The target is a DUF433 domain-containing protein from Nostocales.

Target sequence: MATATNIGTLVTCSPDINNGRPVITGTKTSVSRVVVLYKQGANAEEIARRISHLNLAQVYAALAYYHVNRHQIETELAQAEAEYWNLAELHSQKDKNTDE

Starting nanobody, numbered sequentially rather than by an antibody scheme: QVQLQESGGGLVQAGGSLRLSCAASGRTSGLKVMGWFRKAPGKEREFVAAINLKGDKTYYADSVKGRFAFSRDNAKNTVYLQMNSLKPEDTAVYYCVAAYYAFTLLTNYDDVAYWGQGTQVTVSS

Backbone model:
């Protein structure tokens, strides 16, 4: 008897992995990374080519997870963007102080 | 799609200056950040500088702070990197980049949406 893969097992949320943020099971690749490429205009086949350790099923599972959990993933992306600009602001203040 | 065209590279003596330009064309709406990476022979690509396209806030790698200045003209589709006090270790191919998510420049540059073809900067001693 062939055993079908439960698609839900392709994404893992664990507090010990990626600070509890969802990853593709068995990899270090976050769902949000796949979502970034998708929102930039890449389709699933293009994403699988760019992230070469992923297969197409893993990419589609990440995208399905995103569409079911859009608020969660959009919040993760917004937090990452805010963290980037906070770091840039700190570097700007540090450079200004150094120049004085 | 977005196309990035760099210019302004060349050969310069140590201590000298160059100004790189990057013109963005195509569907540029929605871009949040433009930046520069560089690749020296035998080294991985490294982040150099970025500019927020909405506030003109800038961000520099530690190795170039105080020497490089990033700016944008009022046409907003062209950015400049003024490189002063150049050192031989600044020798590299410089790539203009553009992205919809600024954090991609620091987390995984393979995810950056658009890359230019690169312009060679050579600093002789």
């Amino acid at each position: 008897m062939a055993t079908a893969t439960n698609i839900g097992t392709l994404v893992t949320c664990s507090p010990d992995i990626n600070n509890g943020r969802p990853v593709i099971t068995g990899t270090k690749t976050s769902v949000s990374r796949v979502v970034v490429l998708y929102k930039q205009g890449a389709n699933a086949e293009e994403i699988a080519r760019r992230i070469s350790h992923l297969n197409l099923a893993q990419v589609y599972a990440a995208l399905a997870y995103y569409h079911v959990n859009r608020h969660q993933i959009e919040t993760e992306l917004a937090q990452a963007e805010a963290e980037y600009w906070n770091l840039a602001e700190l570097h700007s203040q540090k450079d200004k102080n150094t120049d004085e | 799609q977005v196309q990035l065209q760099e210019s302004g590279g060349g050969l310069v003596q140590a201590g000298g200056s160059l100004r790189l330009s990057c013109a963005a064309s195509g569907r540029t709406s929605g871009l949040k950040v433009m930046g520069w990476f560089r690749k020296a022979p035998g080294k991985e690509r490294e982040f150099v500088a970025a500019i927020n396209l909405k506030g003109d806030k800038t961000y520099y790698a530690d190795s170039v702070k105080g020497r490089f200045a990033f700016s944008r003209d009022n046409a907003k589709n062209t950015v400049y990197l003024q490189m002063n006090s150049l050192k031989p270790e600044d020798t590299a191919v410089y790539y203009c980049v553009a992205a919809y998510y600024a954090f991609t420049l620091l987390t995984n540059y393979d995810d950056v949406a658009y890359w230019g073809q690169g312009t060679q900067v050579t600093v002789s001693s």

All structures and binding effects described here are computed predictions, not experimental measurements.

The first step is Y101→R + F103→L + N108→S, all in the binder's CDR3. Y101 touches target V36, and N108 grazes R33. F103 lies against V36, L77, A80 and E81, with a backbone hydrogen bond to E81. The variant is predicted to bind much more weakly and has no reliable placement. Losing two aromatic rings may strip this largely nonpolar patch of its packing partners.

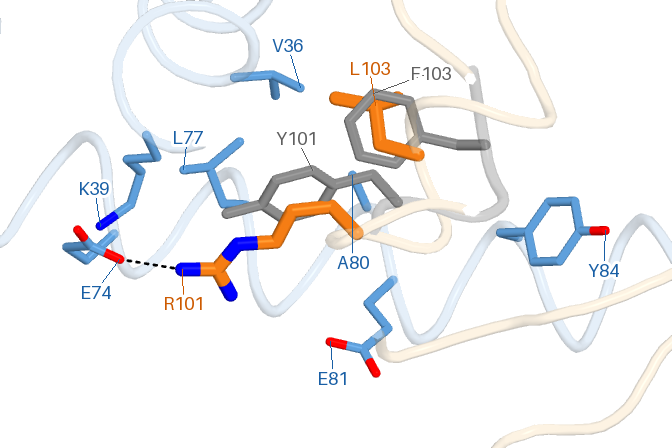
Y101→R and F103→L near target V36, L77, A80 and E81, with old side chains gray, new ones orange and target residues blue. Only one of the repeated predictions is pictured each time, with dashes for its possible hydrogen bonds; some don't hold up in repeat predictions, and the text doesn't count them.

N52→L alters a CDR2 residue resting against target W85. Binding is predicted to be weaker, and the docking becomes uncertain. Although leucine often suits a tryptophan neighbor, this spot may need something compact and polar.

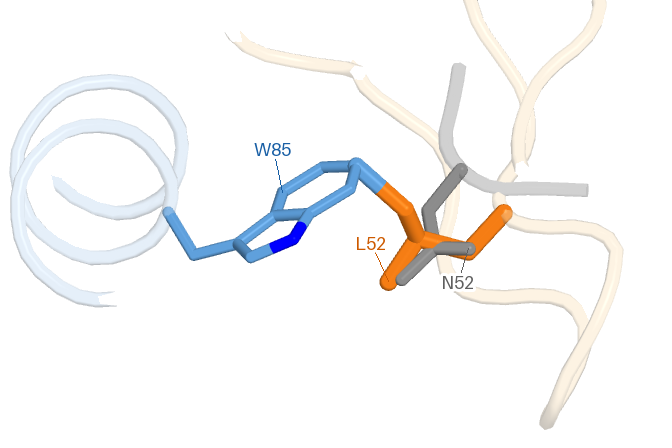
N52→L beside target W85.

Next, F103→G + T107→V + V112→I removes the CDR3 ring that meets target V36, L77, A80 and E81. T107 has no steady contact, and V112 only brushes target R50. Much weaker binding is predicted, with no dependable arrangement. Glycine probably leaves a cavity and loosens the loop, though the mutations cannot be judged separately.

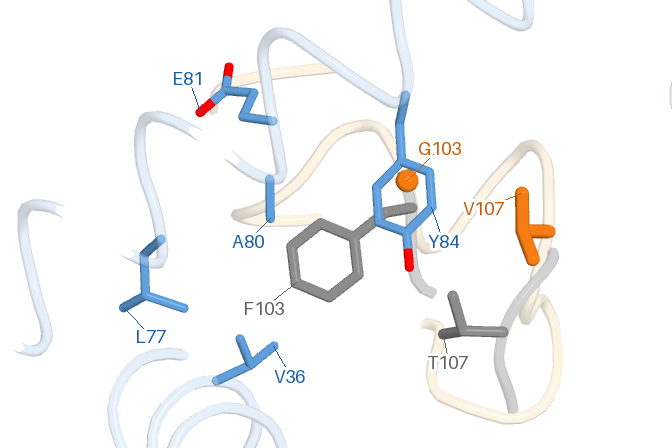
F103→G and T107→V, with target V36, L77, A80 and E81.

A50→Q + A102→L + F103→G pairs that same ring removal with two enlarged alanines. A50 in CDR2 skims target Y84, while A102 in CDR3 sits against Y84 and W85 and hydrogen-bonds to E81 through its backbone. This design is predicted to bind far more weakly and cannot be placed with confidence. Crowding could compound the loss of the ring.

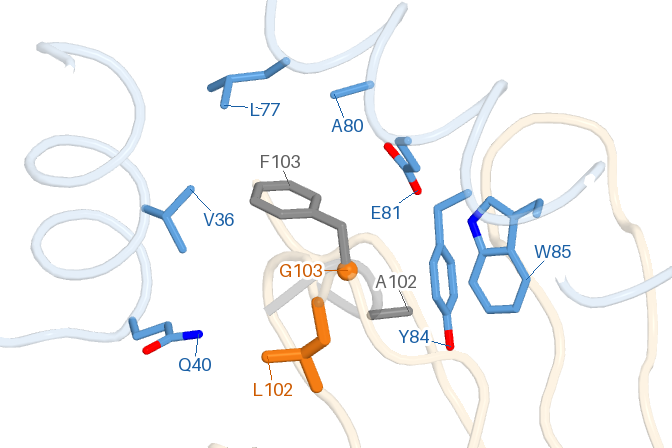
F103→G and A102→L near target E81, Y84 and W85.

Y59→E + Y100→R + F103→L replaces three aromatic residues. Besides F103, these are Y59 in CDR2, which covers target Y84, L87, A88 and H91, and Y100 in CDR3, which touches Q40. Predicted binding is much weaker, leaving no trustworthy geometry. Lost packing and new charges are both plausible causes.

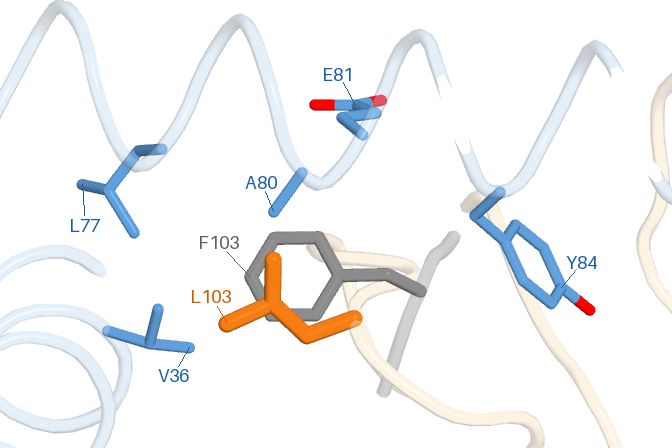
F103→L among target V36, L77, A80 and E81.

A102→H changes only the alanine tucked against target Y84 and W85. The variant is predicted to bind more weakly, and its position is unresolved. A histidine ring is probably too large where the backbone must approach target E81 closely.

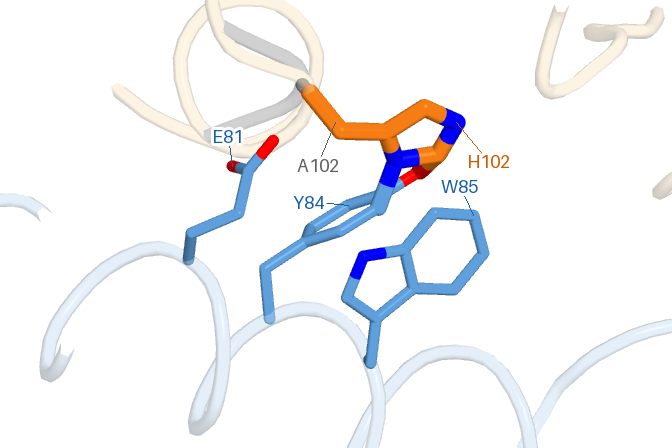
A102→H with target E81, Y84 and W85.

Y59→Q exchanges the ring spanning target Y84, L87, A88 and H91 for a flexible amide. The result is predicted to bind more tightly and becomes the current lead. Q59 still meets Y84 and A88 and adds a hydrogen bond to Y84, while binder K57 gains contact with W85. These new interactions may outweigh the smaller footprint.

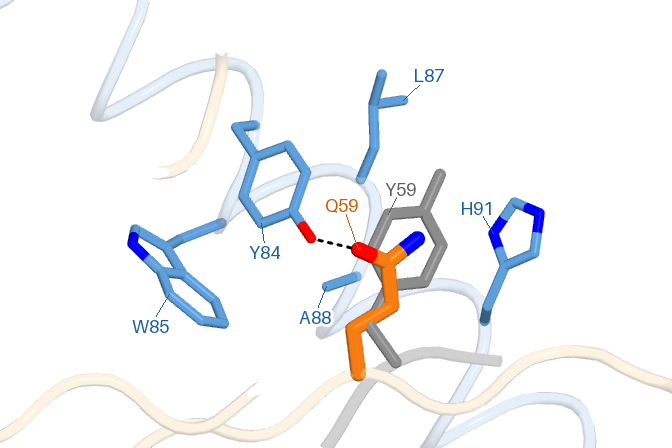
Y59→Q beside target Y84, L87, A88 and H91.

I51→N + A102→T combines a CDR2 position that grazes target W85 with the alanine next to E81, Y84 and W85. Weaker binding is predicted. N51 remains marginal, and T102 keeps alanine's contacts and adds a hydrogen bond to E81, but binder A113 loses target Q40. The branched threonine may shift the loop, or asparagine may disturb CDR2's own packing. An extra hydrogen bond does not guarantee a gain.

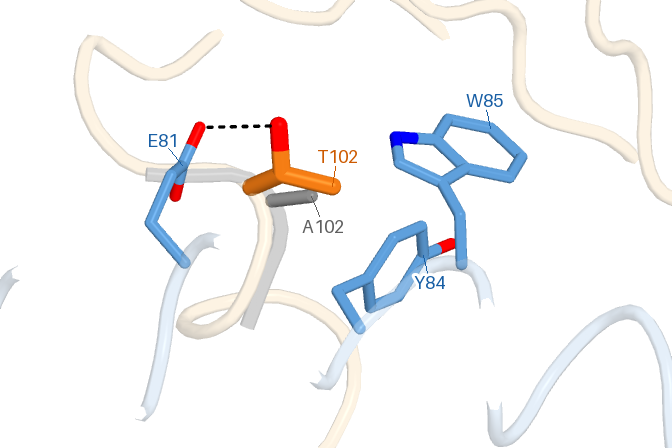
A102→T with target E81, Y84 and W85.

K57→R swaps positive side chains in CDR2, where lysine leans on target W85. The design is predicted to bind about as tightly, so the current lead stays. Arginine makes the same contact, suggesting that either long side chain can lie along the ring.

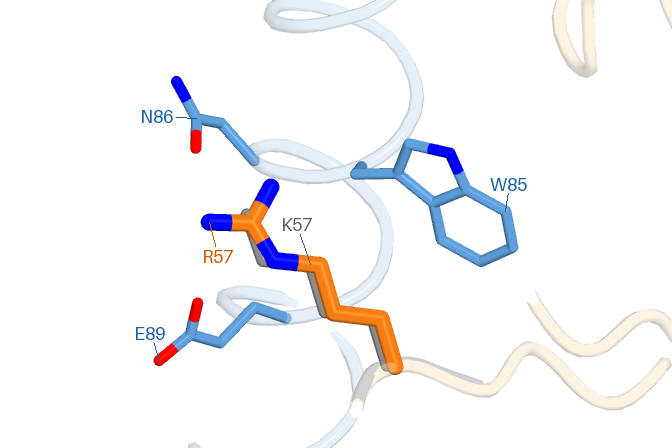
K57→R near target W85, N86 and E89.

I51→M varies the isoleucine that just reaches target W85. Predicted binding is essentially unchanged, and the mutation is not kept. Methionine's contact is equally slight, as might be expected for a hydrophobic swap at the margin.

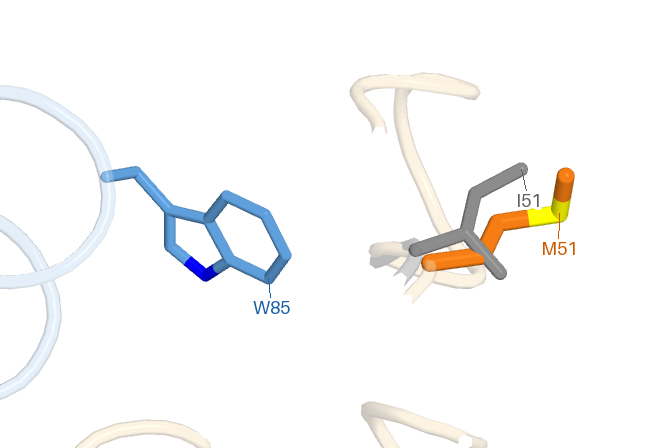
I51→M near target W85.

In CDR1, V33→Q replaces a valine that presses against target W85. The variant is predicted to bind much more weakly, with no convincing docked structure. A longer, polar side chain may not fit into the space beside the tryptophan.

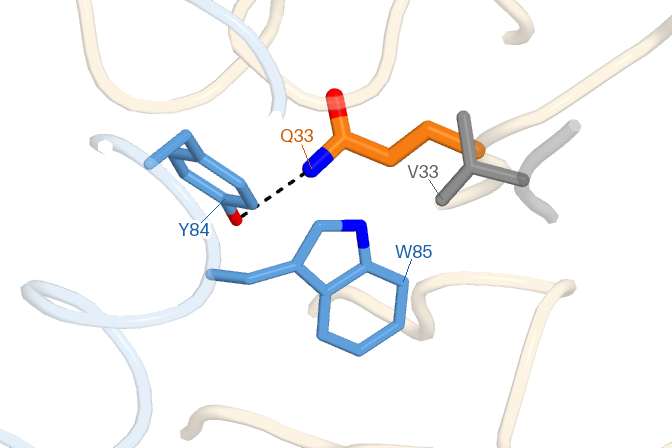
V33→Q beside target Y84 and W85.

Y101→H + T104→R returns to CDR3. In the current lead, Y101 touches target V36, K39 and L77, and T104 brushes V36 and Q40. Far weaker binding is predicted, and no placement is reliable. Histidine offers less nonpolar surface, and arginine brings charge toward a hydrophobic patch. Either could be responsible.

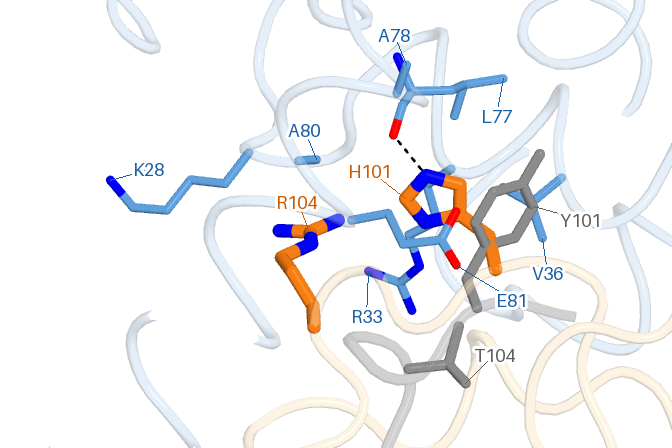
Y101→H and T104→R near target R33, V36, L77 and E81.

F103→L + D110→R + D111→S alters the phenylalanine against target V36, L77, A80 and E81, along with two CDR3 acids. D110 grazes target R50, while D111 forms a salt bridge with R33, touches L37 and makes a backbone hydrogen bond to Q40. This variant is predicted to bind much more weakly, its docking uncertain. Removing negative charge near target arginines probably hurts, but the ring is lost too.

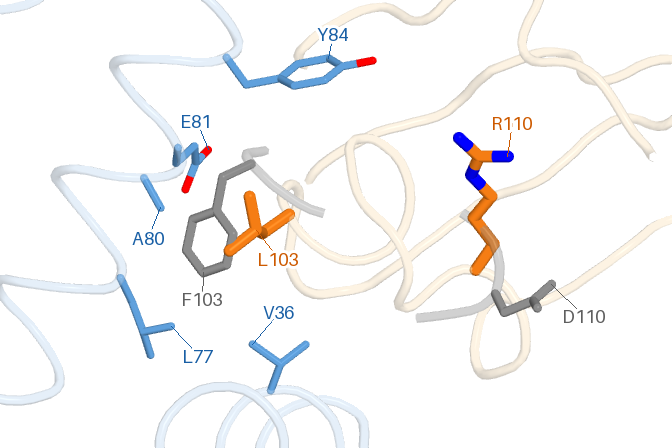
F103→L and D110→R, with target V36, L77, A80 and E81.

L106→S shortens a CDR3 side chain lying against target Y84. Tighter binding is predicted, making this the current lead. Serine still touches Y84, so the contacts do not explain the gain, although reduced crowding is possible.

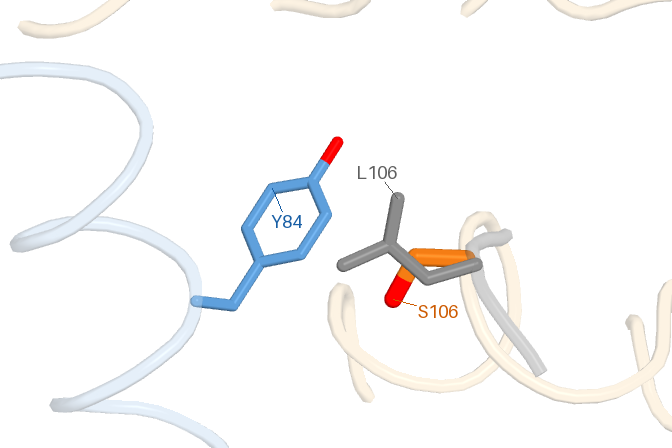
L106→S beside target Y84.

F103→Y adds a hydroxyl to the ring that meets target V36, L77, A80 and E81. The design is predicted to bind more weakly. Tyrosine keeps L77 and A80 and picks up Y84, but loses V36 and E81. The hydroxyl seems to displace the ring from a snug, nonpolar site.

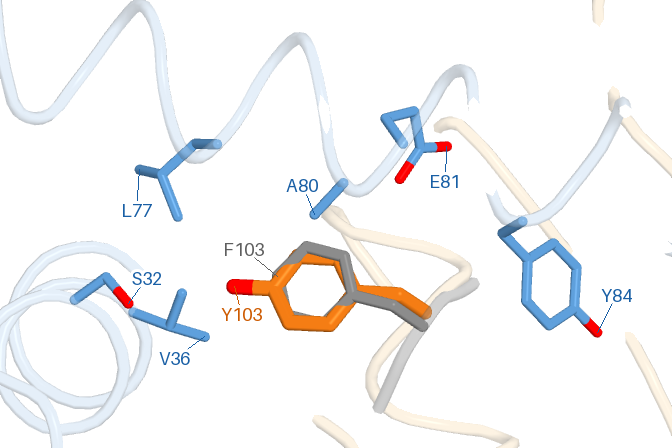
F103→Y among target V36, L77, A80, E81 and Y84.

L105→E puts an acid in place of a CDR3 leucine that only skims target Y84. Predicted binding is far weaker, and the complex has no dependable geometry. So slight a contact does not account for this, but leucine may support the loop's shape in a spot where charge is costly.

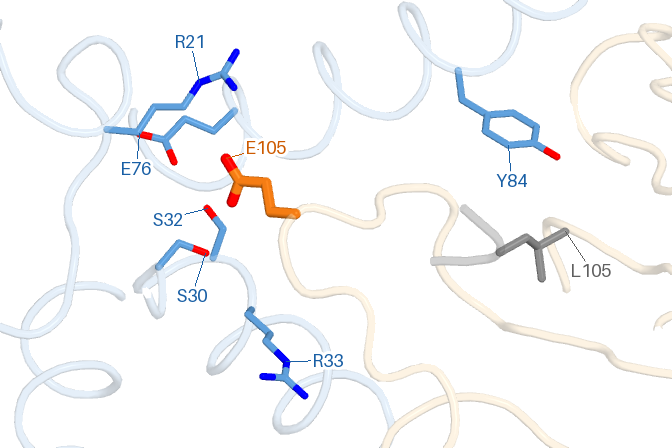
L105→E, laid onto the earlier design's pose, with target R21, R33, E76 and Y84.

In K57→R + T104→L + Y109→P, the lysine rests on target W85, the threonine grazes V36, and the CDR3 tyrosine has no steady contact. The combination is predicted to bind more tightly and takes over as the current lead. R57 stays on W85, L104 settles against V36, and P109 remains off the interface. Binder Y100 gains contact with target K39, and Y101 hydrogen-bonds to it. Meanwhile, binder Q59 loses its hydrogen bond to Y84, and F103 loses V36. Since K57→R alone was neutral, leucine's packing or proline's stiffening of the loop is the likelier source of the gain.

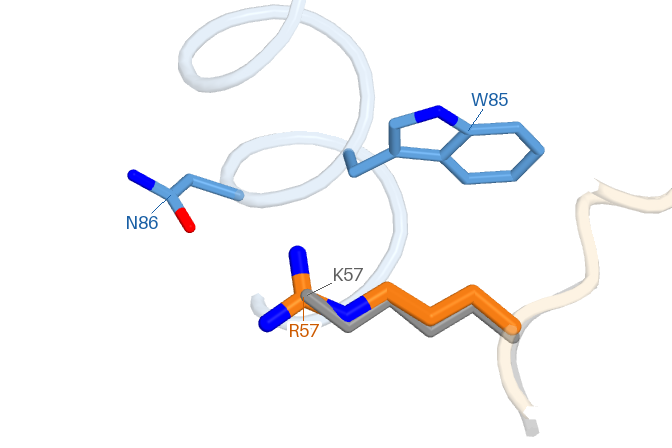
K57→R near target W85 and N86.

Q59→Y restores the original tyrosine where glutamine now touches target Y84 and A88. The variant is predicted to bind about equally well, so Q59 stays. Tyrosine adds target H91, and binder K65 gains contact with D95, but Y100 loses K39. Glutamine's earlier advantage may have depended on the hydrogen bond it no longer makes.

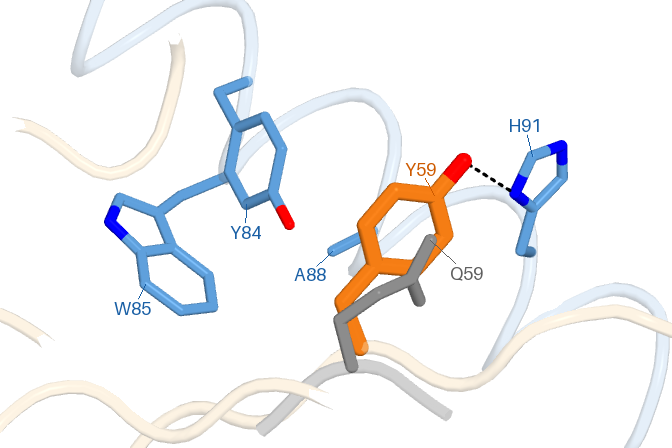
Q59→Y beside target Y84, A88 and H91.

N52→D + Y114→A changes the asparagine against target W85 and a CDR3 tyrosine that brushes Q40. The pair is predicted to bind more tightly and becomes the current lead. D52 keeps the W85 contact, and A114 has no steady partner. Binder Y101 gains target E81, while V33 loses W85. Aspartate preserves the compact, polar shape that leucine lacked, but neither mutation can be credited alone.

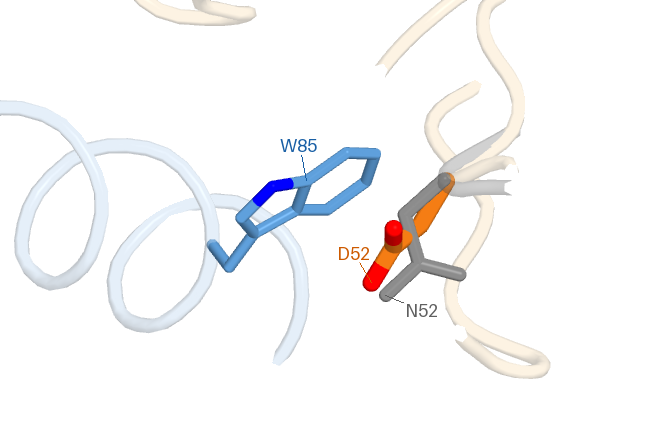
N52→D beside target W85.

This is the best design of the run, carrying N52→D + K57→R + Y59→Q + T104→L + L106→S + Y109→P + Y114→A. It is predicted to bind much more tightly than the starting nanobody, with a confidently modelled interface.

Final sequence: QVQLQESGGGLVQAGGSLRLSCAASGRTSGLKVMGWFRKAPGKEREFVAAIDLKGDRTQYADSVKGRFAFSRDNAKNTVYLQMNSLKPEDTAVYYCVAAYYAFLLSTNPDDVAAWGQGTQVTVSS

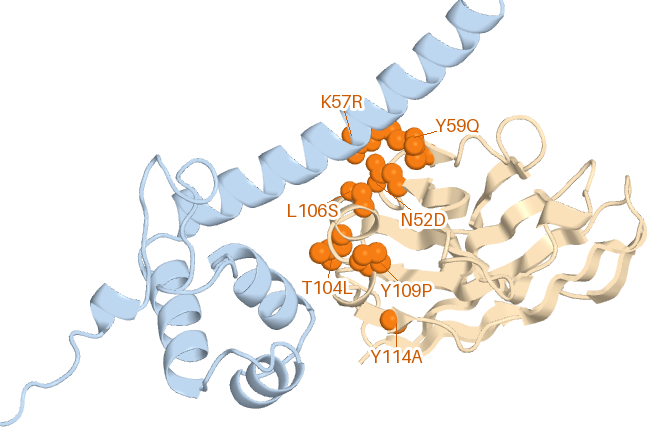
The whole final complex, with the target pale blue, the binder pale orange and side chains that differ from the start as orange spheres.

The predictions favor a binder whose CDR3 covers the target's helical patch of V36, L77, A80 and E81. They favor phenylalanine at binder 103, where even tyrosine fares worse, and a small alanine at 102, with both backbones hydrogen-bonding to target E81. Beside them, the best design has aromatic Y100 and Y101 reaching target K39, and hydrophobic L104 against V36, though these were never varied alone.

Around target Y84 and W85, the predictions favor modest side chains: serine at binder 106, valine at 33, and asparagine or aspartate at 52. Position 57 accepts lysine or arginine, and 59 accepts glutamine or, depending on its surroundings, tyrosine. At the edges, binder D111 pairs with target R33 and framework K65 with D95, although neither salt bridge was tested in isolation.

The changes to avoid, on these predictions, are replacing F103, enlarging A102, and placing glutamine at 33, leucine at 52 or glutamate at 105. Every variant that added arginine to CDR3 was also predicted to bind much more weakly, though always alongside other mutations.